A phenylalanine on a surface loop is the landmark of this site on an acetyltransferase (GNAT) family protein from Bacillales. The binder is a nanobody of 124 residues, numbered sequentially along the chain rather than by an antibody scheme. All structures here are computed, and every verdict on binding comes from those models, not from measurement.

Target sequence: MKITIKKYESKDEGKFINLISLCHEDEYLINIVNSPKLKFAYSAFFENELIGIIFGWTSSFHPYCTYFRIL

Starting nanobody: QVQLQESGGGLVQAGGSLRLSCATSTHLSGIDEVAWFRQAPGKEREFVAVLFVQAGITDYANSVKNRFTISRDNAKNTVYLQMNSLKPEDTAVYYCAAETLGVTGGGVVLTINWGQGTQVTVSS

Co-folded model of the target and the binder:
Amino acid sequence: MKITIKKYESKDEGKFINLISLCHEDEYLINIVNSPKLKFAYSAFFENELIGIIFGWTSSFHPYCTYFRIL
Amino acid sequence: QVQLQESGGGLVQAGGSLRLSCATSTHLSGIDEVAWFRQAPGKEREFVAVLFVQAGITDYANSVKNRFTISRDNAKNTVYLQMNSLKPEDTAVYYCAAETLGVTGGGVVLTINWGQGTQVTVSS
């Protein structure tokens, strides 16, 4: 079994939307990864299936902290 | 554009409490972040608290942690700042600000709107 970690890419947005639904998360997370406030996003794949993502972003009002989610 | 109106300011003794309200002209679901700032006479405007509306994440300036709480009421399109254990140094005009994400032909646009402010005065 091998898990591959790579930078999130917009071509995988459909897979990310599916992951959000499976995790019972809210689709506003799509807006975060497409936002200029995004600092990083990394995808985890098993074979060709997106099985996880970690991403972090900042506040426009309090830029000294980074907020993040793991799916 | 989102319009913001603060209320709930006033005069209070040290150790007292006030709750500020920031009424928005739109549903909170269309707002990305709401923040409170304050400006005392002769000082620069400073950050107080922020709410990521959709995520429910909050953060605070160190000077107000554990005394101030930001919250919302979606039914009333209102964000609150509960201020407890008030000190004379909390005296300031308090402003709310909201950020929305818009889409243009070239990408995502961030728009920030400010309220007019409400005076909070804490006496000894």

At the start, that phenylalanine, target Phe61, rests among binder Glu33, Ala35, Phe37, Phe47, Val50, Ala97, Glu99 and Ile112. Nearby, target Lys37 pairs with acidic side chains from CDR1 and CDR3, while CDR2 lies against target Tyr28, Trp57 and Tyr67.

Carrying V108I, the binder forms a predicted interaction that roughly matches that of the starting design. In CDR3, valine rests on target Pro36, whereas isoleucine only grazes target Asn34. The extra carbon seems to find nothing useful to fill, and valine stays.

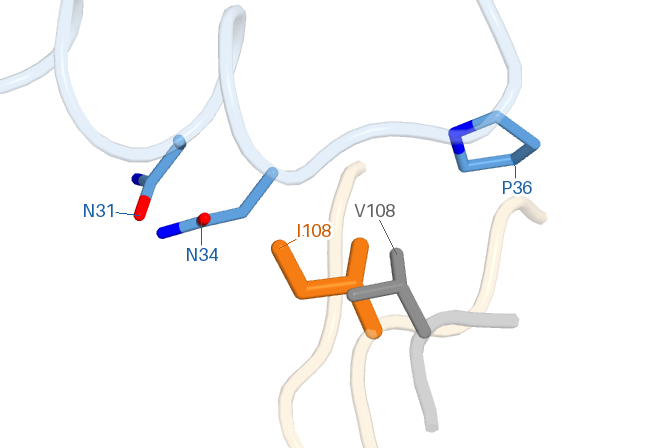
V108I near target Asn31, Asn34 and Pro36, with the old side chain gray, the new one orange and target residues blue. Dashes in these pictures mark polar contacts in a single prediction; the text goes by what most predictions agree on, which may be fewer bonds.

The E33Y mutant is expected to bind far less avidly than the starting design. Glu33 in CDR1 forms a salt bridge with target Lys37, hydrogen bonds to target Ser59 and the Ser60 backbone, and touches Phe61. Tyrosine yields no reliable pose, plausibly because a neutral ring cannot replace a carboxylate among these partners.

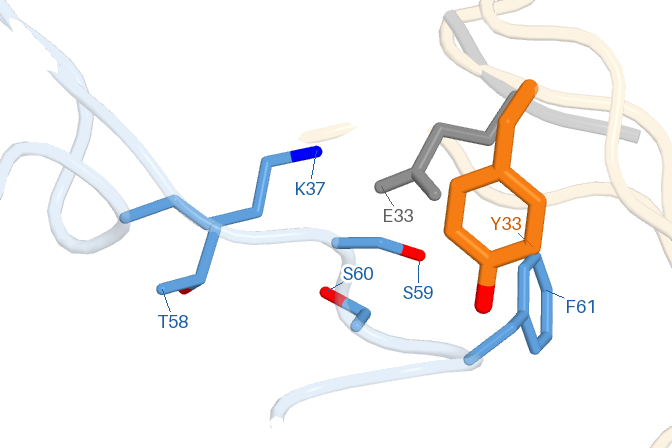
E33Y laid onto the earlier pose, with target Lys37, Ser59, Ser60 and Phe61.

The predicted effect of F52Y is to weaken binding. Phe52 in CDR2 lies against target Trp57, Ser59 and Tyr67, a largely aromatic patch. The variant cannot be placed with confidence, but a hydroxyl may be costly to bury here.

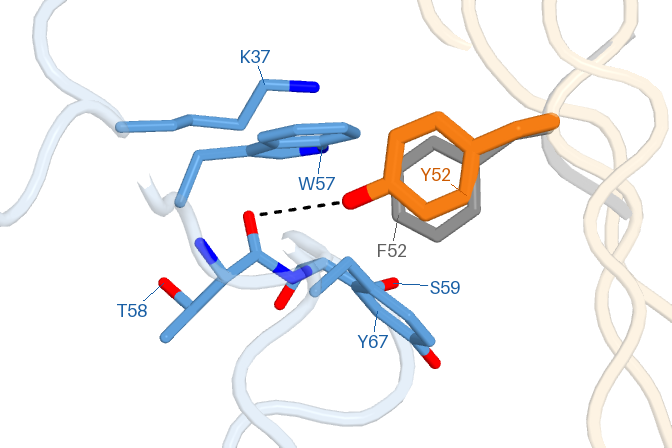
F52Y beside target Trp57, Ser59 and Tyr67.

With V50I, the binder is expected to hold the target less strongly. Val50 in CDR2 touches target Phe61, and with isoleucine the binding position becomes uncertain. Both side chains are hydrophobic and branched, which points to a shortage of room.

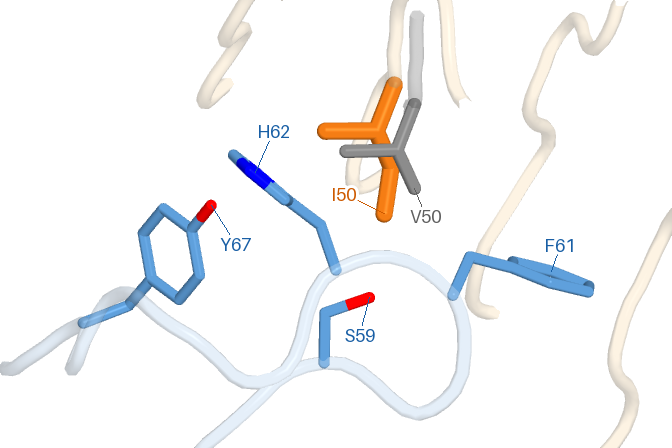
V50I with target Phe61, His62 and Tyr67.

Carrying E99P, the binder forms a much weaker modelled interaction than the starting design. Glu99 in CDR3 pairs with target Lys37, hydrogen bonds to Ser60 and flanks Phe61. Proline can make neither polar bond and also restricts the backbone, so either effect could explain why no convincing complex emerges.

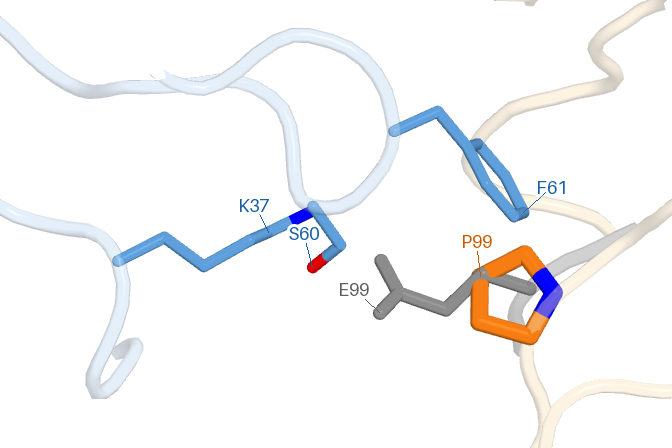
E99P overlaid on the earlier pose, with target Lys37, Ser60 and Phe61.

The E33L mutant is predicted to bind much less avidly than the starting design, and it has no dependable pose. Leucine is close to glutamate in size but offers nothing polar to target Lys37, Ser59 or Ser60. Together with the tyrosine result, this suggests that the position needs charge and hydrogen bonding, beyond merely filling space.

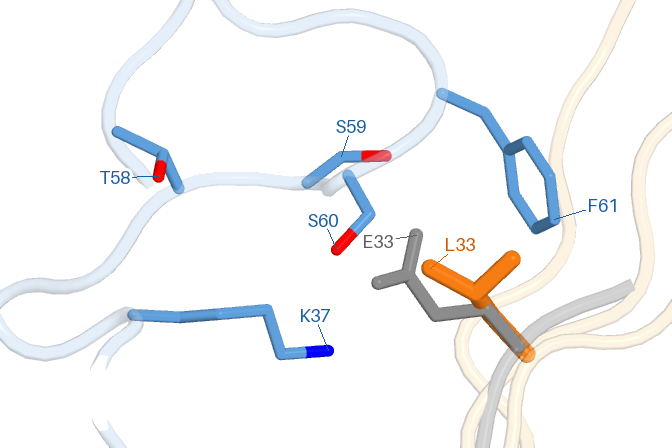
E33L set on the earlier pose, among target Lys37, Ser59, Ser60 and Phe61.

What F52R does to computed binding is weaken it. A flexible, charged side chain replaces the ring that lay against target Trp57 and Tyr67, and the model settles on no clear arrangement. As with tyrosine, added polarity appears to suit this patch poorly.

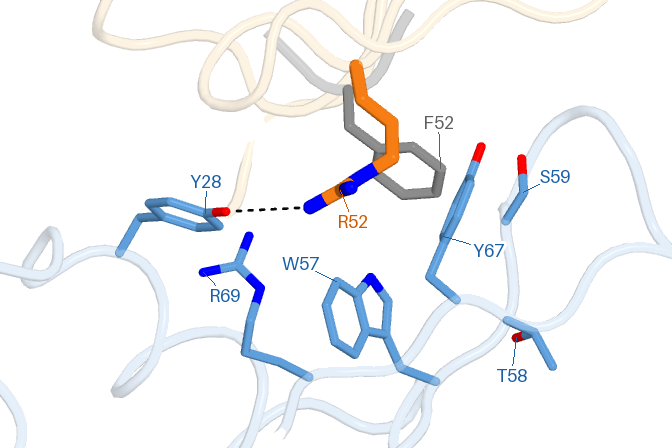
F52R near target Trp57, Ser59, Tyr67 and Arg69.

If the binder takes A35V, it is expected to bind far less strongly. Ala35 in CDR1 touches target Phe61 with its lone methyl group. Valine gives no trustworthy pose, probably because it takes up space the ring needs. The starting sequence remains the best design so far.

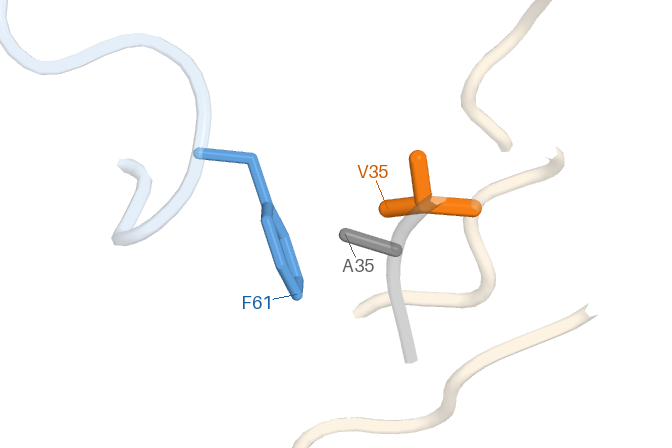
A35V next to target Phe61.

Carrying Q54R, the binder forms a stronger predicted interaction than the starting design. Gln54 in CDR2 rests on target Tyr28. Arginine keeps that contact and adds a salt bridge to target Asp26, the likely source of the gain. Binder Asp32 also picks up a hydrogen bond to Tyr28, while binder Val108 leaves target Pro36. The change is carried forward.

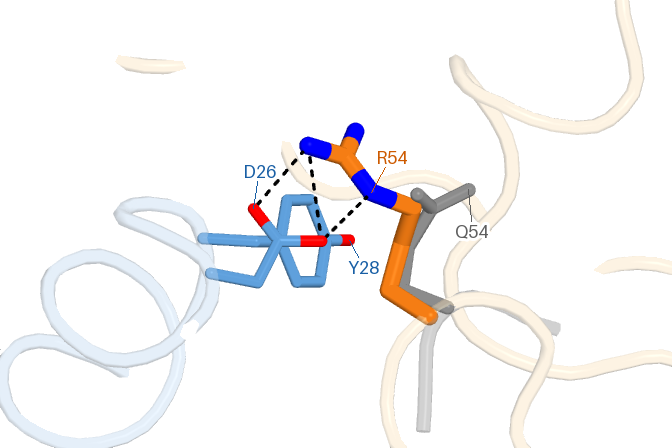
Q54R with target Asp26 and Tyr28.

The variant combining D32N, A55L and L110P should bind more avidly, by prediction, than the best design so far. Asn32 in CDR1 keeps the hydrogen bond to target Tyr28 but gives up a salt bridge to Lys37. Leu55 in CDR2 trades a backbone hydrogen bond to target Arg69 for hydrophobic contact with Leu29 and Trp57. Pro110 in CDR3 sits against target Pro36 and Lys37, as leucine did. All three changes are kept, though this variant cannot apportion the credit.

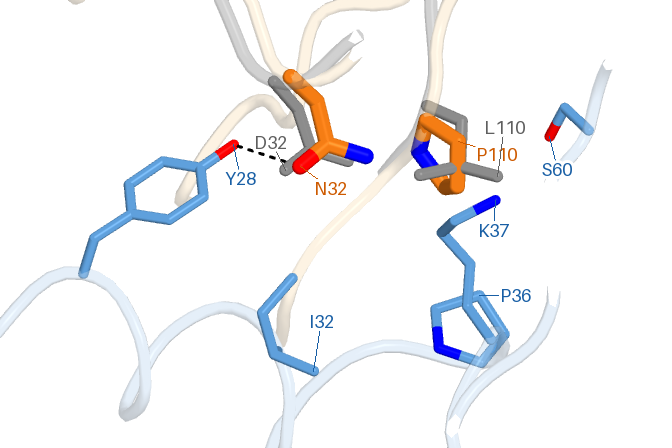
D32N and L110P with target Tyr28, Pro36 and Lys37.

The modelled effect of T111V is to weaken binding. Neither threonine nor valine at this CDR3 position touches the target consistently, and binder Leu101 even gains contact with target Tyr28. The contacts do not explain the loss, and threonine stays.

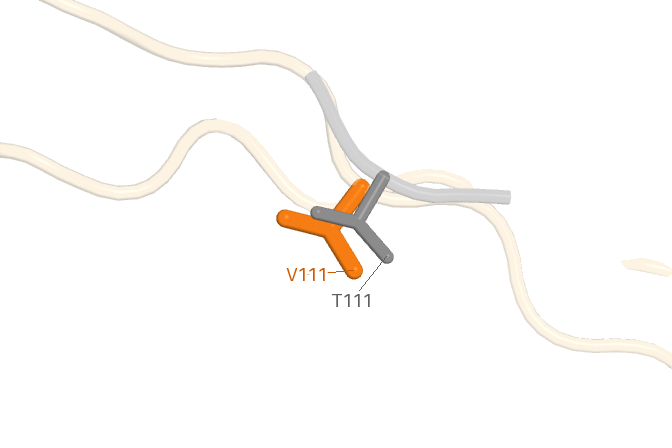
T111V, with no target residue close enough to draw.

With N32K, the binder is predicted to bind less strongly than the best design so far. Asparagine lies on target Tyr28 and hydrogen bonds to it, whereas lysine only brushes Tyr28, Ser35, Lys37 and Ser60. A long, positive side chain near target Lys37 is probably a poorer fit than a short, polar one.

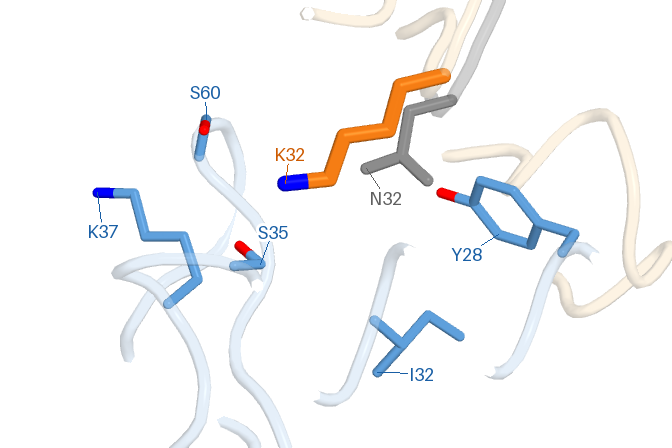
N32K among target Tyr28, Ser35, Lys37 and Ser60.

Carrying E33P, F52I and A97V, the binder forms a far weaker computed interaction, with no credible pose. The changes remove the carboxylate facing target Lys37, take away the ring against target Trp57 and Tyr67, and enlarge a CDR3 side chain touching target Phe61. Losing Glu33 could suffice, judging by the earlier variants, but the effects cannot be separated.

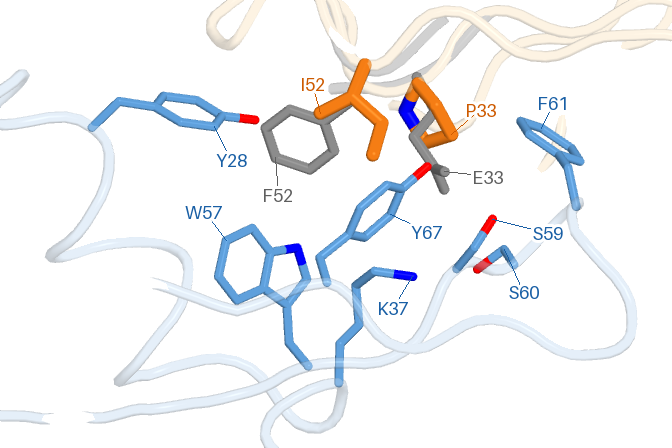
E33P and F52I laid onto the earlier pose, with target Lys37, Trp57, Phe61 and Tyr67.

The T58I mutant is expected to bind more avidly than the best design so far, and it takes over that role. Neither residue at this CDR2 position makes steady contact with the target. Nearby, binder Phe52, Arg54 and Leu55 gain packing against target Ser59, Asp26 and Ile32 respectively, although binder Asn32 and Glu33 lose hydrogen bonds to target Tyr28 and Tyr67. The benefit may be indirect, through how CDR2 sits.

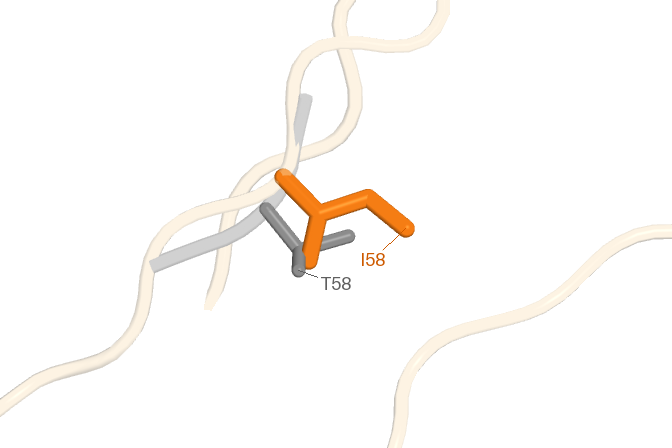
T58I, with no target residue near enough to be shown.

Together, R54K, L55V and D59E greatly weaken predicted binding. Lys54 preserves the salt bridge to target Asp26, and Glu59 preserves the hydrogen bond to target Tyr67. Val55, however, loses leucine's contacts with target Leu29, Ile32 and Trp57, making only a backbone hydrogen bond to Arg69. Binder Phe47 also loses contact with target Phe61 and Pro63. Reduced packing is a plausible cause, though no one change can be blamed.

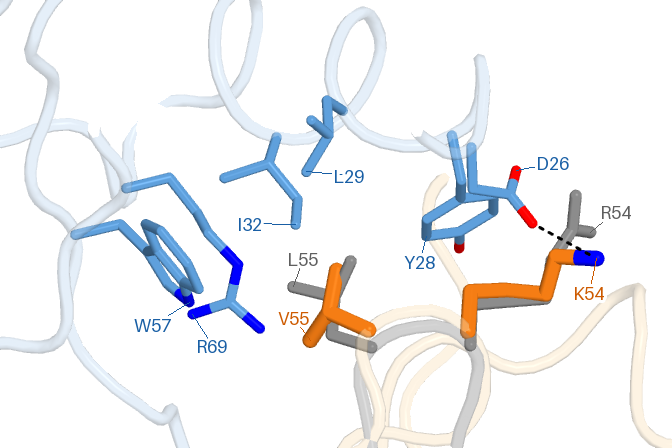
L55V and R54K with target Asp26, Tyr28, Leu29, Ile32 and Trp57.

If the binder takes E33A, F52W and L101P, it is expected to bind far less strongly. Alanine removes the polar bonds to target Lys37, Ser59 and Ser60, and tryptophan puts a larger ring by target Trp57. Proline replaces a CDR3 leucine that lay on target Tyr28, Asn31 and Ile32. The variant has no firm placement, and any of the three could contribute.

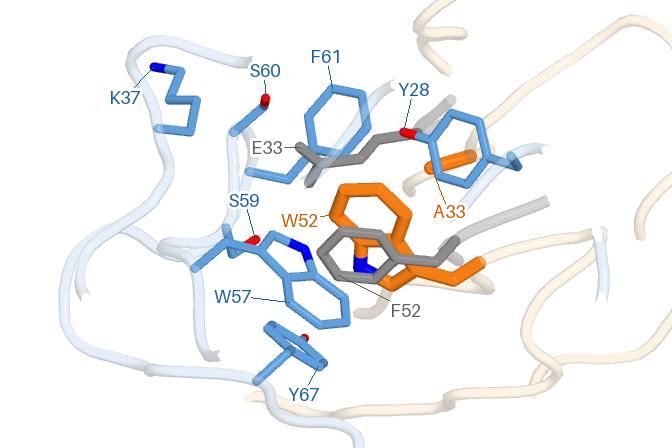
F52W and E33A with target Lys37, Trp57, Ser59 and Tyr67.

Carrying L55A, the binder forms a weaker modelled interaction than the best design so far. Alanine still touches target Trp57 and makes the backbone hydrogen bond to Arg69, but no longer reaches Leu29 or Ile32. Binder Val50 also slips off target Phe61 and His62. This reversal isolates one of the earlier combined changes and supports leucine's value on the hydrophobic patch.

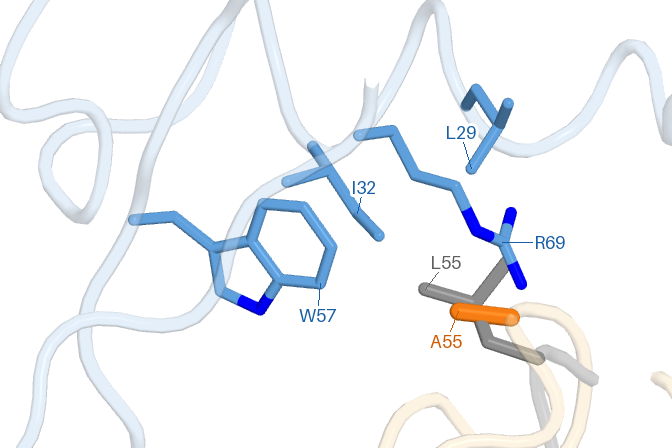
L55A with target Leu29, Ile32, Trp57 and Arg69.

The mutant with R54M, L101H and V108E is predicted to bind much less avidly. Met54 stays on target Tyr28 but cannot form the salt bridge to Asp26. His101 only skims Tyr28, and Glu108 loses the contacts that valine now makes with target Asn31, Asn34 and Ser35. Each change gives something up along this helical edge, so the loss may be shared.

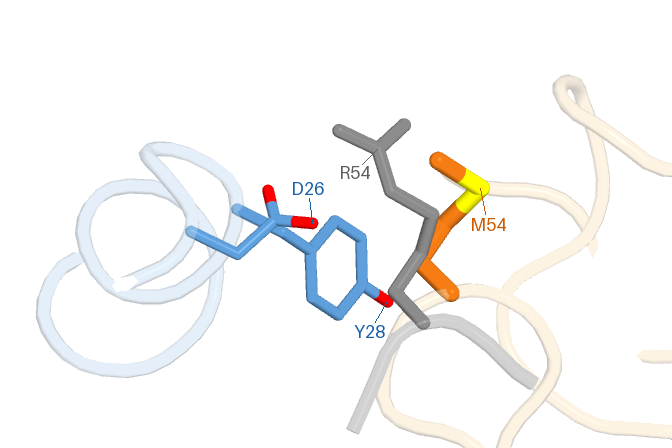
R54M beside target Asp26 and Tyr28.

What L101W does to computed binding is weaken it. Tryptophan keeps leucine's contacts with target Tyr28, Asn31 and Ile32 and extends to Ser35 and Lys37. Meanwhile, binder Glu33 loses its salt bridge to Lys37. The large ring may disturb that pairing, at a cost its wider contact does not repay.

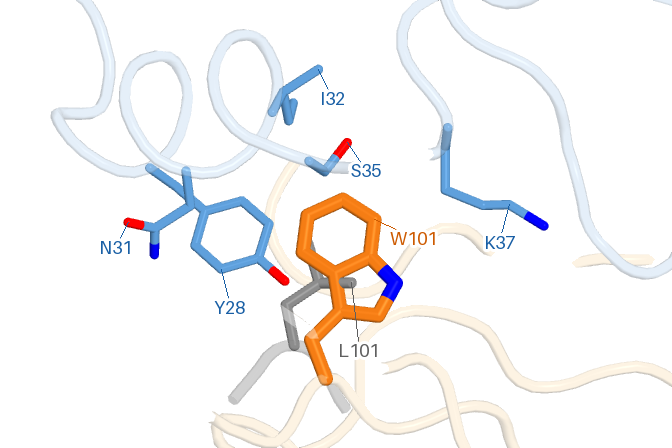
L101W with target Tyr28, Asn31, Ile32, Ser35 and Lys37.

The best design overall carries D32N, Q54R, A55L, T58I and L110P. It is predicted to bind far better than the starting nanobody, although confidence in its modelled interface is only moderate.

Final nanobody: QVQLQESGGGLVQAGGSLRLSCATSTHLSGINEVAWFRQAPGKEREFVAVLFVRLGIIDYANSVKNRFTISRDNAKNTVYLQMNSLKPEDTAVYYCAAETLGVTGGGVVPTINWGQGTQVTVSS

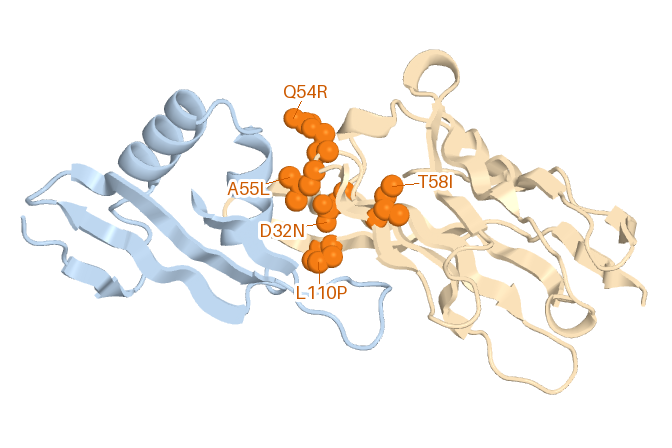
The final complex, with the target pale blue, the binder pale orange and side chains that differ from the start as orange spheres.

For this target, the predictions favor a snug pocket around its Phe61, with binder Ala35 and Val50 kept small beside Phe37, Phe47, Ala97 and Ile112. They favor glutamates at binder positions 33 and 99, facing target Lys37 and the loop serines, and phenylalanine at binder position 52, against target Trp57 and Tyr67. At the edge, they favor binder Arg54 to pair with target Asp26, binder Leu55 to cover target Leu29, Ile32 and Trp57, and binder Asn32 and Leu101 against target Tyr28. Binder Ile58 and Thr111 are preferred despite making no steady contact, and Pro110 is supported only as part of a combination. The changes to avoid, by these predictions, are replacing either glutamate with an uncharged residue, crowding the phenylalanine pocket, adding polarity at binder position 52, shrinking position 55, and placing lysine at 32 or tryptophan at 101, close to target Lys37.